Client: The target is a hemerythrin family protein from Acidobacteriota: MSIAIWSSRFETGIETIDAQHMSLFSAINGLADSFRAGSSQAQARESLAFLARYTVEHFRDEERFMREARYPYLAAHCSDHADLASRLRDFQDKEASGKVVTMDMAIFLLDWLKQHICDADMRFVAYLKE

The starting antibody Fv, with heavy (HC) and light (LC) chains each numbered sequentially, is: VH: QVQLQQSGPGLVKPSQTLSLTCTVAGGSISSNKVSWSWIRQPAGKGLEWIGRIPYGEFHKYNPSLKSRVTISVDTSKNQFSLRLSSVTAEDTAVYYCARRGSSLGQGWGALDVWGKGTTVTVSS VL: AIRMTQSPSSLSASVGDRVTITCQASQDIDFEVNWYQQKPGKAPKLLIYVVYKLHTGVPSRFSGSGFGTDFTFTISSLQPEDIATYYCQQYNEDPLTFGQGTKLEIK

In silico complex, binder last:
């Protein structure tokens, strides 16, 4: 079952960024699906590792666009990105120490991503239209 | 622990501007981890969200109030403020300031810290 | 704006009873519901966020569940200090909206 449902309210109008956000929604749904009956913790681990890597790559692209546009709030935006990256590392460290990857992580990532797009990313979009 | 301290007049005449202030204690108003919100509650009624202002001044207002509302931040005083213009008796309510957390462990977009409220009466 | 409809508007229960309050959203809001408690003359207080997570210091007798449009708030064993009005609130889309409230009284 998909918990991350894409809609036009998440569209920034930046084609590369929108495609990456859609891929993150799909990856979150993949993580959520790994908690279905018959799935393994190995599947959840792989989904979390993919999310961690893809998120870092996505953040690099977003930050590059903002840097090229001379976005005045780039430092604050990078701080948000660094905080999530740190939290994903904590999730992976807990998994490596024997803690179980849970549905709470998928819900956390979805909630963070939706708020980040609608508040932080859309602020950058508004700056570009000035 | 973060605490919110409200101030402002409790009586405002019709057609004037309501002005309220909320001081943040025990934390920085400039945090990019939270946003600062105003909510109101008419006597015996439910809660109405007025708006919020996050770090970086990208404010969001309830469309029902948007033409009359300004939320602003004074970082030097660690304060945020509400101005509501052209008030009528329908604006009589208790006004609350509140902090909205983020998914990074501060209430996940919930209003996790509230001021005590300011009763505002709009009357001649 | 997303409407949040609470049921019931009021209820009376005895100490020790299981109390259930429901909240229905006018559209799918996935997990994006919070629950607040407001005692007379006081500001609201966050109890539950993201449907089911207890805020710090909230007793374990409080719980929440739901997904999509239908959400439930439960007090497993009512205590005298639980007399209050309870509000659900969605944060899926701006403007943030609250249910109309459920006033809980002791019989």
């Amino acid at each position: 079952m998909s918990i991350a449902i894409w809609s036009s309210r998440f569209e920034t109008g930046i084609e590369t960024i929108d495609a990456q956000h859609m891929s993150l929604f799909s990856a979150i749904n993949g993580l959520a699906d790994s908690f279905r009956a018959g799935s393994s913790q190995a599947q959840a681990r792989e989904s979390l590792a993919f999310l961690a890597r893809y998120t870092v790559e996505h953040f690099r692209d977003e930050e590059r666009f903002m840097r090229e546009a001379r976005y005045p709030y780039l430092a604050a935006h990078c701080s948000d990105h660094a905080d999530l990256a740190s939290r994903l590392r904590d999730f992976q460290d807990k998994e490596a120490s024997g803690k179980v990857v849970t549905m709470d992580m998928a819900i956390f990532l979805l909630d963070w991503l939706k708020q980040h797009i609608c508040d932080a990313d859309m602020r950058f979009v508004a700056y570009l239209k000035e | 622990q973060v605490q919110l301290q409200q101030s402002g007049p409790g009586l405002v005449k019709p057609s004037q501007t309501l002005s309220l202030t909320c001081t943040v204690a025990g934390g920085s108003i400039s945090s990019n981890k939270v946003s600062w919100s105003w909510i109101r509650q008419p006597a015996g009624k439910g809660l109405e969200w007025i708006g919020r202002i996050p770090y970086g001044e990208f404010h969001k207002y309830n469309p029902s109030l948007k033409s009359r509302v300004t939320i602003s931040v004074d970082t030097s005083k660690n304060q945020f403020s509400l101005r509501l213009s052209s008030v009528t008796a329908e604006d009589t309510a208790v006004y609350y300031c509140a902090r909205r957390g983020s998914s990074l462990g501060q209430g996940w977009g919930a209003l996790d810290v509230w001021g005590k409220g300011t009763t505002v009466t709009v009357s001649s | 704006a997303i409407r949040m409809t609470q049921s019931p508007s009021s209820l009376s229960a005895s100490v020790g009873d299981r109390v259930t309050i429901t909240c229905q959203a006018s559209q799918d809001i996935d997990f994006e519901v919070n629950w607040y408690q407001q005692k007379p003359g006081k500001a609201p207080k966050l109890l539950i966020y993201v449907v089911y997570k207890l805020h710090t210091g909230v007793p374990s007798r409080f719980s929440g569940s739901g997904f999509g449009t239908d959400f439930t708030f439960t007090i497993s064993s009512l205590q005298p200090e639980d007399i209050a009005t309870y509000y659900c609130q969605q944060y899926n889309e701006d403007p943030l909206t609250f249910g109309q409230g459920t006033k809980l009284e002791i019989k």

All structures and outcomes here are computed, not measured, with binding judged by scoring the interfaces of predicted complexes.

What does HC L104→F / LC E32→S do?

Consultant: HC L104 rests on target D83, F108 and W112. LC E32 pairs with target K114 but sits near the like-charged D111. The variant is superior by the score and becomes the working design. HC F104 also reaches target L84 and R87, while LC S32 hydrogen-bonds to K114. Fuller packing and less repulsion could both help, but their shares are unknown.

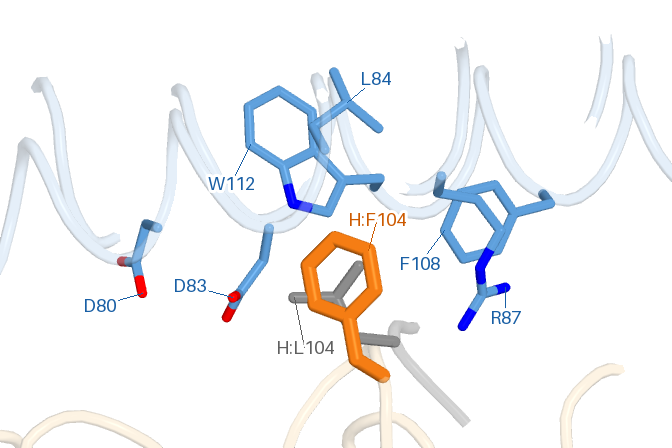
HC L104→F among target D83, L84, R87, F108 and W112, with the old side chain gray, the new one orange and target residues blue. The close-ups each come from a single predicted structure, whose polar contacts are dashed; a bond that most other predictions lack is treated as absent in the text.

Client: And HC G56→N / LC F31→N?

Consultant: HC G56 grazes target Y73 and R123, and LC F31 lies against target I3 and I107. This variant is inferior by the score and is dropped. HC N56 packs against Y73 and R123, but LC N31 only brushes the target. Taking a ring off a hydrophobic patch may cost more than the asparagines supply.

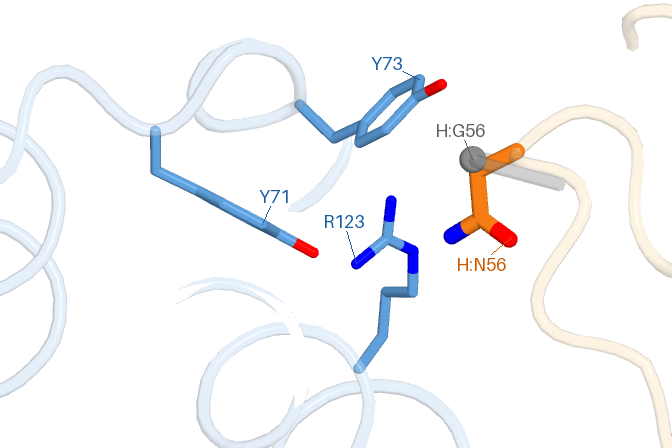
HC G56→N near target Y71, Y73 and R123.

Client: How about HC F58→S / HC S103→P?

Consultant: HC F58 covers target M122, R123 and A126, while HC S103 skims target F108, W112 and Q115. The score is about level, so neither mutation is kept. HC S58 hydrogen-bonds to R123 and HC P103 meets W112, perhaps offsetting the lost ring.

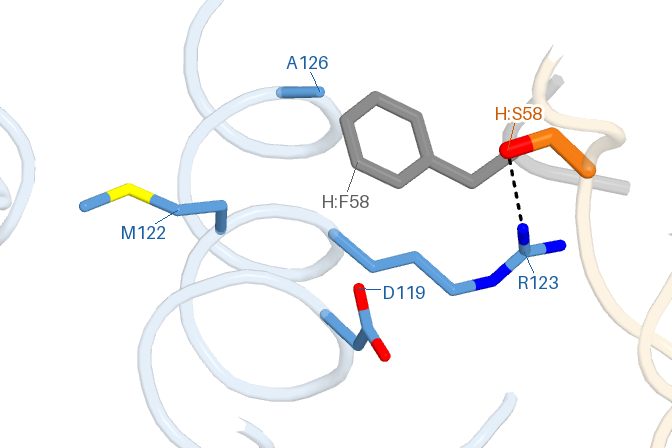
HC F58→S beside target D119, M122, R123 and A126.

Client: What about HC Y55→T / LC Y52→W?

Consultant: HC Y55 makes a backbone hydrogen bond to target R123. LC Y52 hydrogen-bonds to target D104 and packs against it and I107. By the score, the pair is inferior. HC T55 has no stable contact, and LC W52 retains only the packing on D104. Either loss could be responsible.

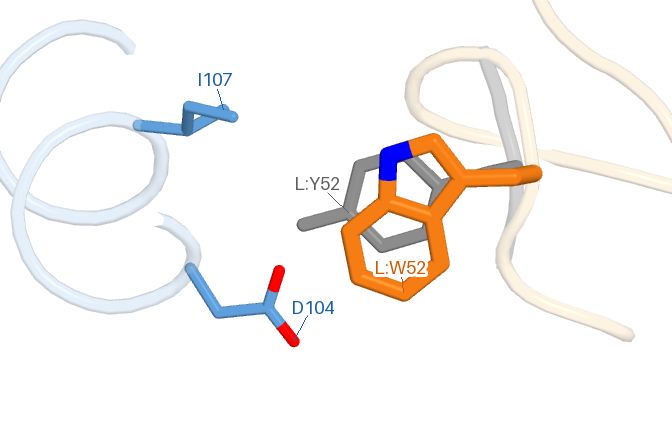
LC Y52→W next to target D104 and I107.

Client: And HC F58→W?

Consultant: The phenylalanine still lies over target M122, R123 and A126. Tryptophan is superior by the score and joins the working design. It packs against D119, M122 and R123, and the HC G56 backbone gains a hydrogen bond to target Y73. The broader ring probably covers this helix surface better.

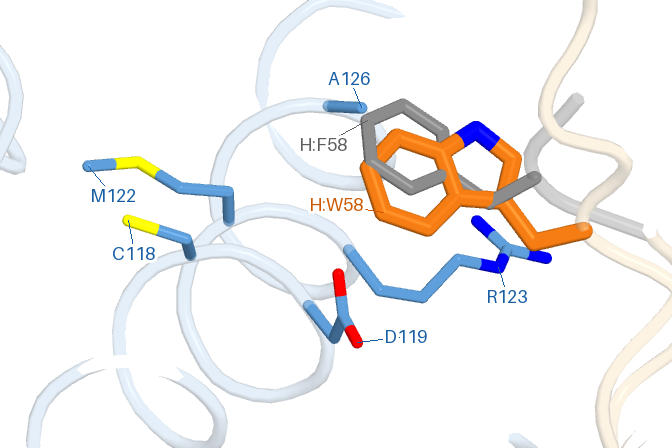
HC F58→W by target D119, M122, R123 and A126.

Client: What happens with HC E57→D?

Consultant: HC E57 has no consistent partner. The score hardly moves, so glutamate stays. Aspartate forms a salt bridge with target R123 and a hydrogen bond to Y73, but HC G56 loses its own bond to Y73, so the gains may partly be an exchange.

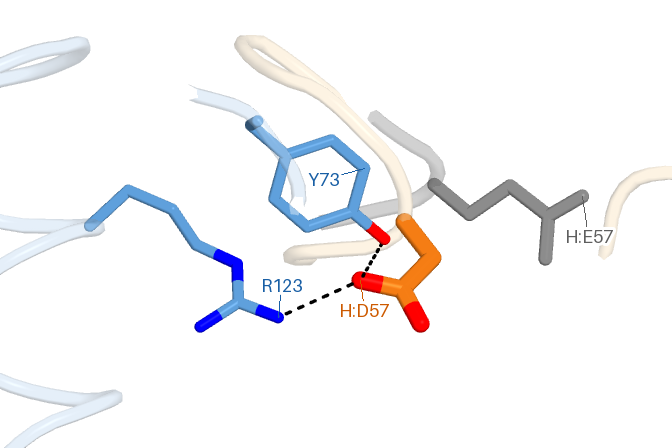
HC E57→D near target Y73 and R123.

Client: What does LC Y52→L do?

Consultant: This tyrosine bonds to target D104 and leans on I107. Leucine is far inferior by the score and is discarded. Only packing against D104 survives, and elsewhere HC K60 loses target C118 and D119. The ring and its hydroxyl seem to help seat the whole antibody.

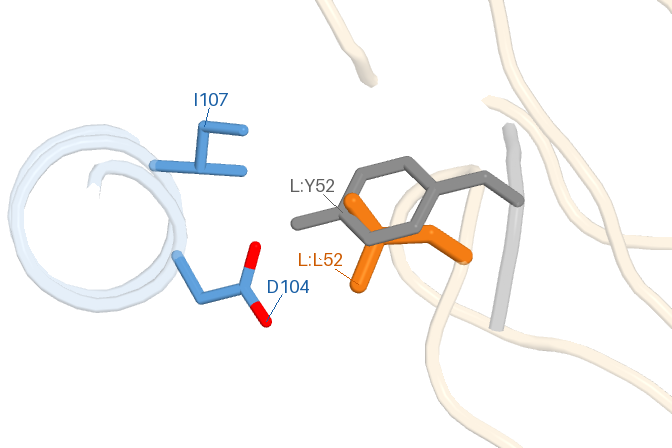
LC Y52→L beside target D104 and I107.

Client: And LC H55→Y?

Consultant: LC H55 makes no lasting contact with the target. The variant is essentially tied by the score and is not adopted. Tyrosine finds no partner either, presumably being too far away.

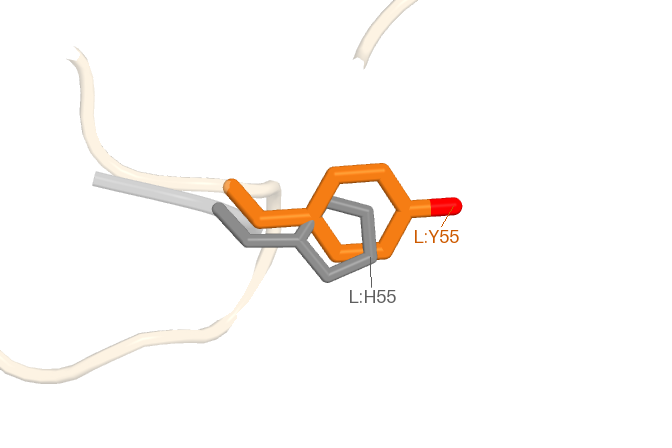
LC H55→Y, with no target residue close enough to draw.

Client: How does HC S103→T / LC F31→V fare?

Consultant: HC S103 lightly touches target F108, W112 and Q115, and LC F31 covers target I3 and I107. The score ranks this variant far inferior. HC T103 has no stable contact, LC V31 reaches only I107, and HC W108 comes off that same residue. Valine may be too short for the patch, though threonine could share the blame.

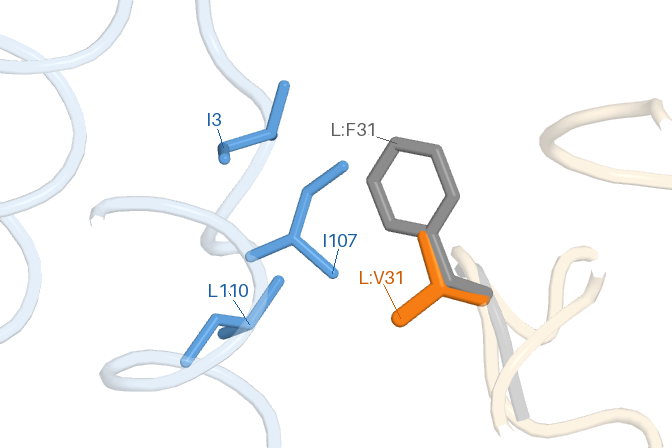
LC F31→V near target I3, I107 and L110.

Client: What about HC K60→L?

Consultant: The lysine forms a salt bridge with target D119 and a hydrogen bond to the C118 backbone. Leucine is far inferior by the score, so lysine remains. HC L60 merely grazes D119, and the likely cost is losing the charged amine that made both bonds.

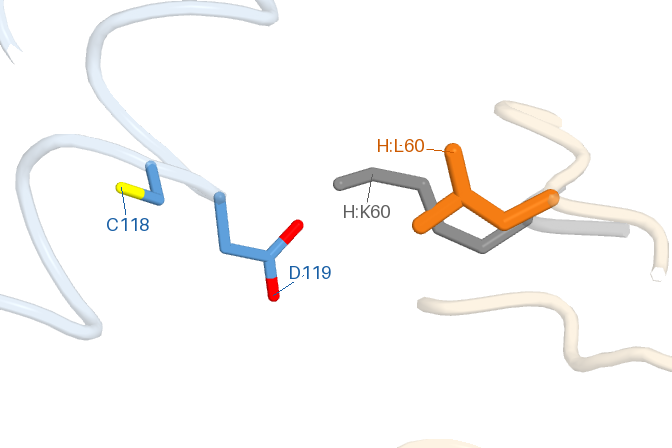
HC K60→L beside target C118 and D119.

Client: And HC N32→H / HC S103→G / HC W108→S / LC D30→Q?

Consultant: HC N32 skims target A76, S79 and D80, and HC S103 skims target F108, W112 and Q115. HC W108 packs against target I107, F108 and D111, while LC D30 touches L110 and pairs with K114. Together the mutations are superior by the score, and all enter the working design.

HC H32 packs on A76 and hydrogen-bonds to D80, HC G103 just brushes F108, and HC S108 hydrogen-bonds to D111. LC Q30 meets target I5 and bonds to K114. Removing the tryptophan may let the LC settle closer, since LC F31 gains L110 and LC V50 gains D111, but no mutation can be credited alone.

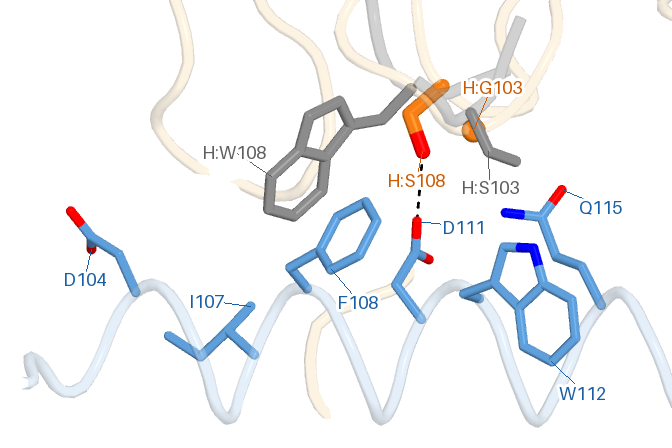
HC W108→S / HC S103→G among target D104, I107, F108, D111, W112 and Q115.

Client: What of HC K33→R / HC W58→Y / LC Y52→L / LC E93→D?

Consultant: HC K33 pairs with target D80 and D83, and HC W58 spans target D119, M122, R123 and A126. LC Y52 holds target D104 and I107, and LC E93 pairs with target R9. The combination proves inferior by the score and is set aside. LC D93 keeps its salt bridge, but HC R33 trades D80 for S79, HC Y58 covers only R123 and A126, and LC L52 hardly reaches its partners. That leucine is a likely contributor, given its earlier result alone.

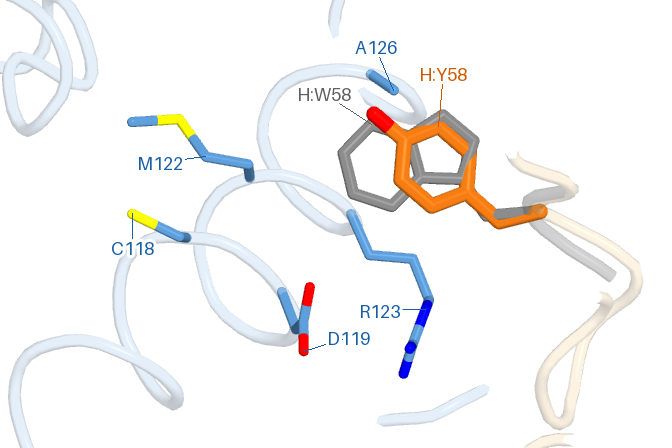
HC W58→Y by target D119, M122, R123 and A126.

Client: And the reversion HC G103→S?

Consultant: The glycine just brushes target F108. The score is about unchanged, and glycine stays. Serine packs against target W112, while HC K33 loses its bridge to D80. This suggests glycine contributed little to the earlier gain.

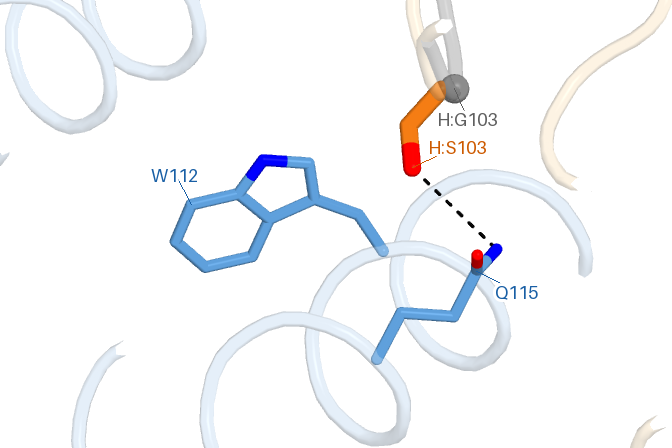
HC G103→S near target W112 and Q115.

Client: How about LC F31→M?

Consultant: The ring now covers target I3, I107 and L110. Methionine is inferior by the score and is not kept. It touches L110 and D111 instead, and LC F67 loses target M1. With the asparagine and valine variants, this suggests the patch prefers a broad, flat side chain.

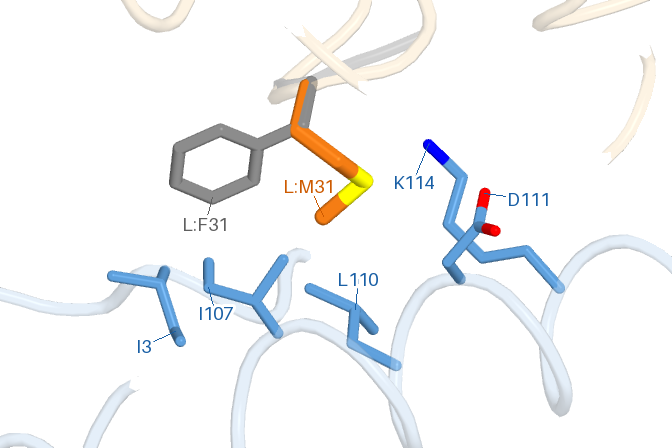
LC F31→M among target I3, I107, L110, D111 and K114.

Client: What does HC W58→Q / HC F104→R / LC Q30→Y / LC Y52→K do?

Consultant: HC W58 lies on the target helix around M122, and HC F104 sits among target L84, R87, F108 and W112. LC Q30 contacts target I5 and K114, and LC Y52 holds D104 and I107. By the score the variant is far inferior, and it is dropped. No reliable binding arrangement is predicted, so its contacts cannot be read. Replacing several packed rings with polar side chains plausibly removes too much support.

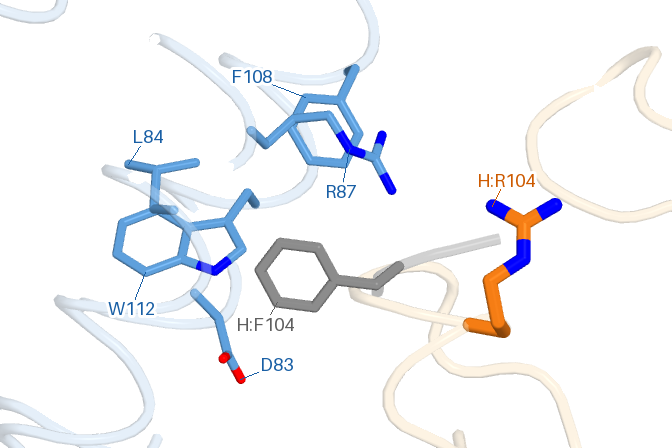
HC F104→R, laid onto the earlier design's pose, with target D83, L84, R87, F108 and W112.

Client: And LC N92→D?

Consultant: The asparagine hydrogen-bonds to target R9 and K114. The score stays about even, so it remains. Aspartate makes salt bridges with both, perhaps gaining little because charged groups are costly to pull from water.

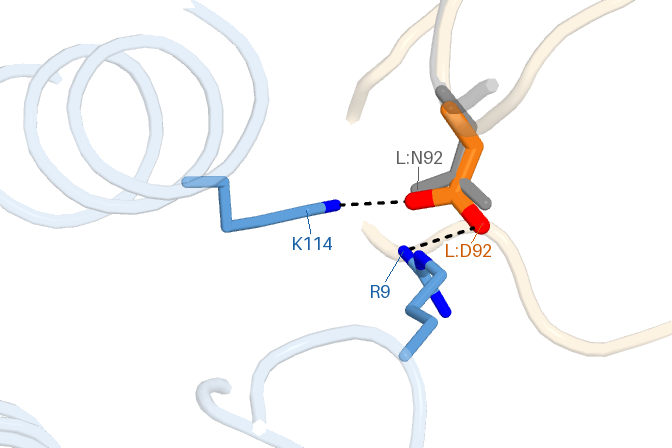
LC N92→D beside target R9 and K114.

Client: Which design is best overall?

Consultant: The working design, far superior to the start by the score and with a confidently predicted interface. It carries HC N32→H / HC F58→W / HC S103→G / HC L104→F / HC W108→S / LC D30→Q / LC E32→S: VH: QVQLQQSGPGLVKPSQTLSLTCTVAGGSISSHKVSWSWIRQPAGKGLEWIGRIPYGEWHKYNPSLKSRVTISVDTSKNQFSLRLSSVTAEDTAVYYCARRGSGFGQGSGALDVWGKGTTVTVSS VL: AIRMTQSPSSLSASVGDRVTITCQASQDIQFSVNWYQQKPGKAPKLLIYVVYKLHTGVPSRFSGSGFGTDFTFTISSLQPEDIATYYCQQYNEDPLTFGQGTKLEIK

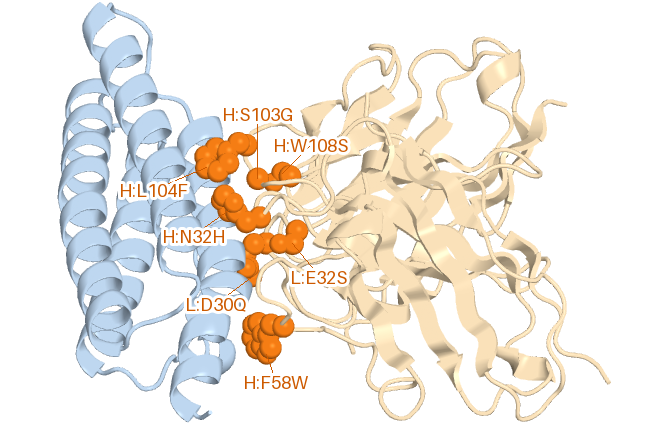
The whole final complex, with the target pale blue, the binder pale orange and side chains that differ from the start as orange spheres.

Client: So what does this target want from a binder?

Consultant: The predictions favor aromatic side chains on its nonpolar patches: HC W58 over target M122 and R123, LC F31 on I3, I107 and L110, and LC Y52 on I107 with its hydroxyl available to D104. HC F104 against target F108 and W112 fits this pattern, though its benefit is never isolated.

Around these, they favor complementary polar groups: HC H32 and K33 for target D80 and D83, HC R52 for D119, HC S108 and LC Y91 for D111, LC Q30, S32 and N92 for K114, and LC E93 for R9. Lysine is also preferred to leucine at HC 60, although it is not among the final model's main contacts.

They argue against giving up the rings at LC 31 and LC 52, and possibly against an acidic side chain near target D111. Extra salt bridges from HC 57 or LC 92 bring no clear predicted gain in binding.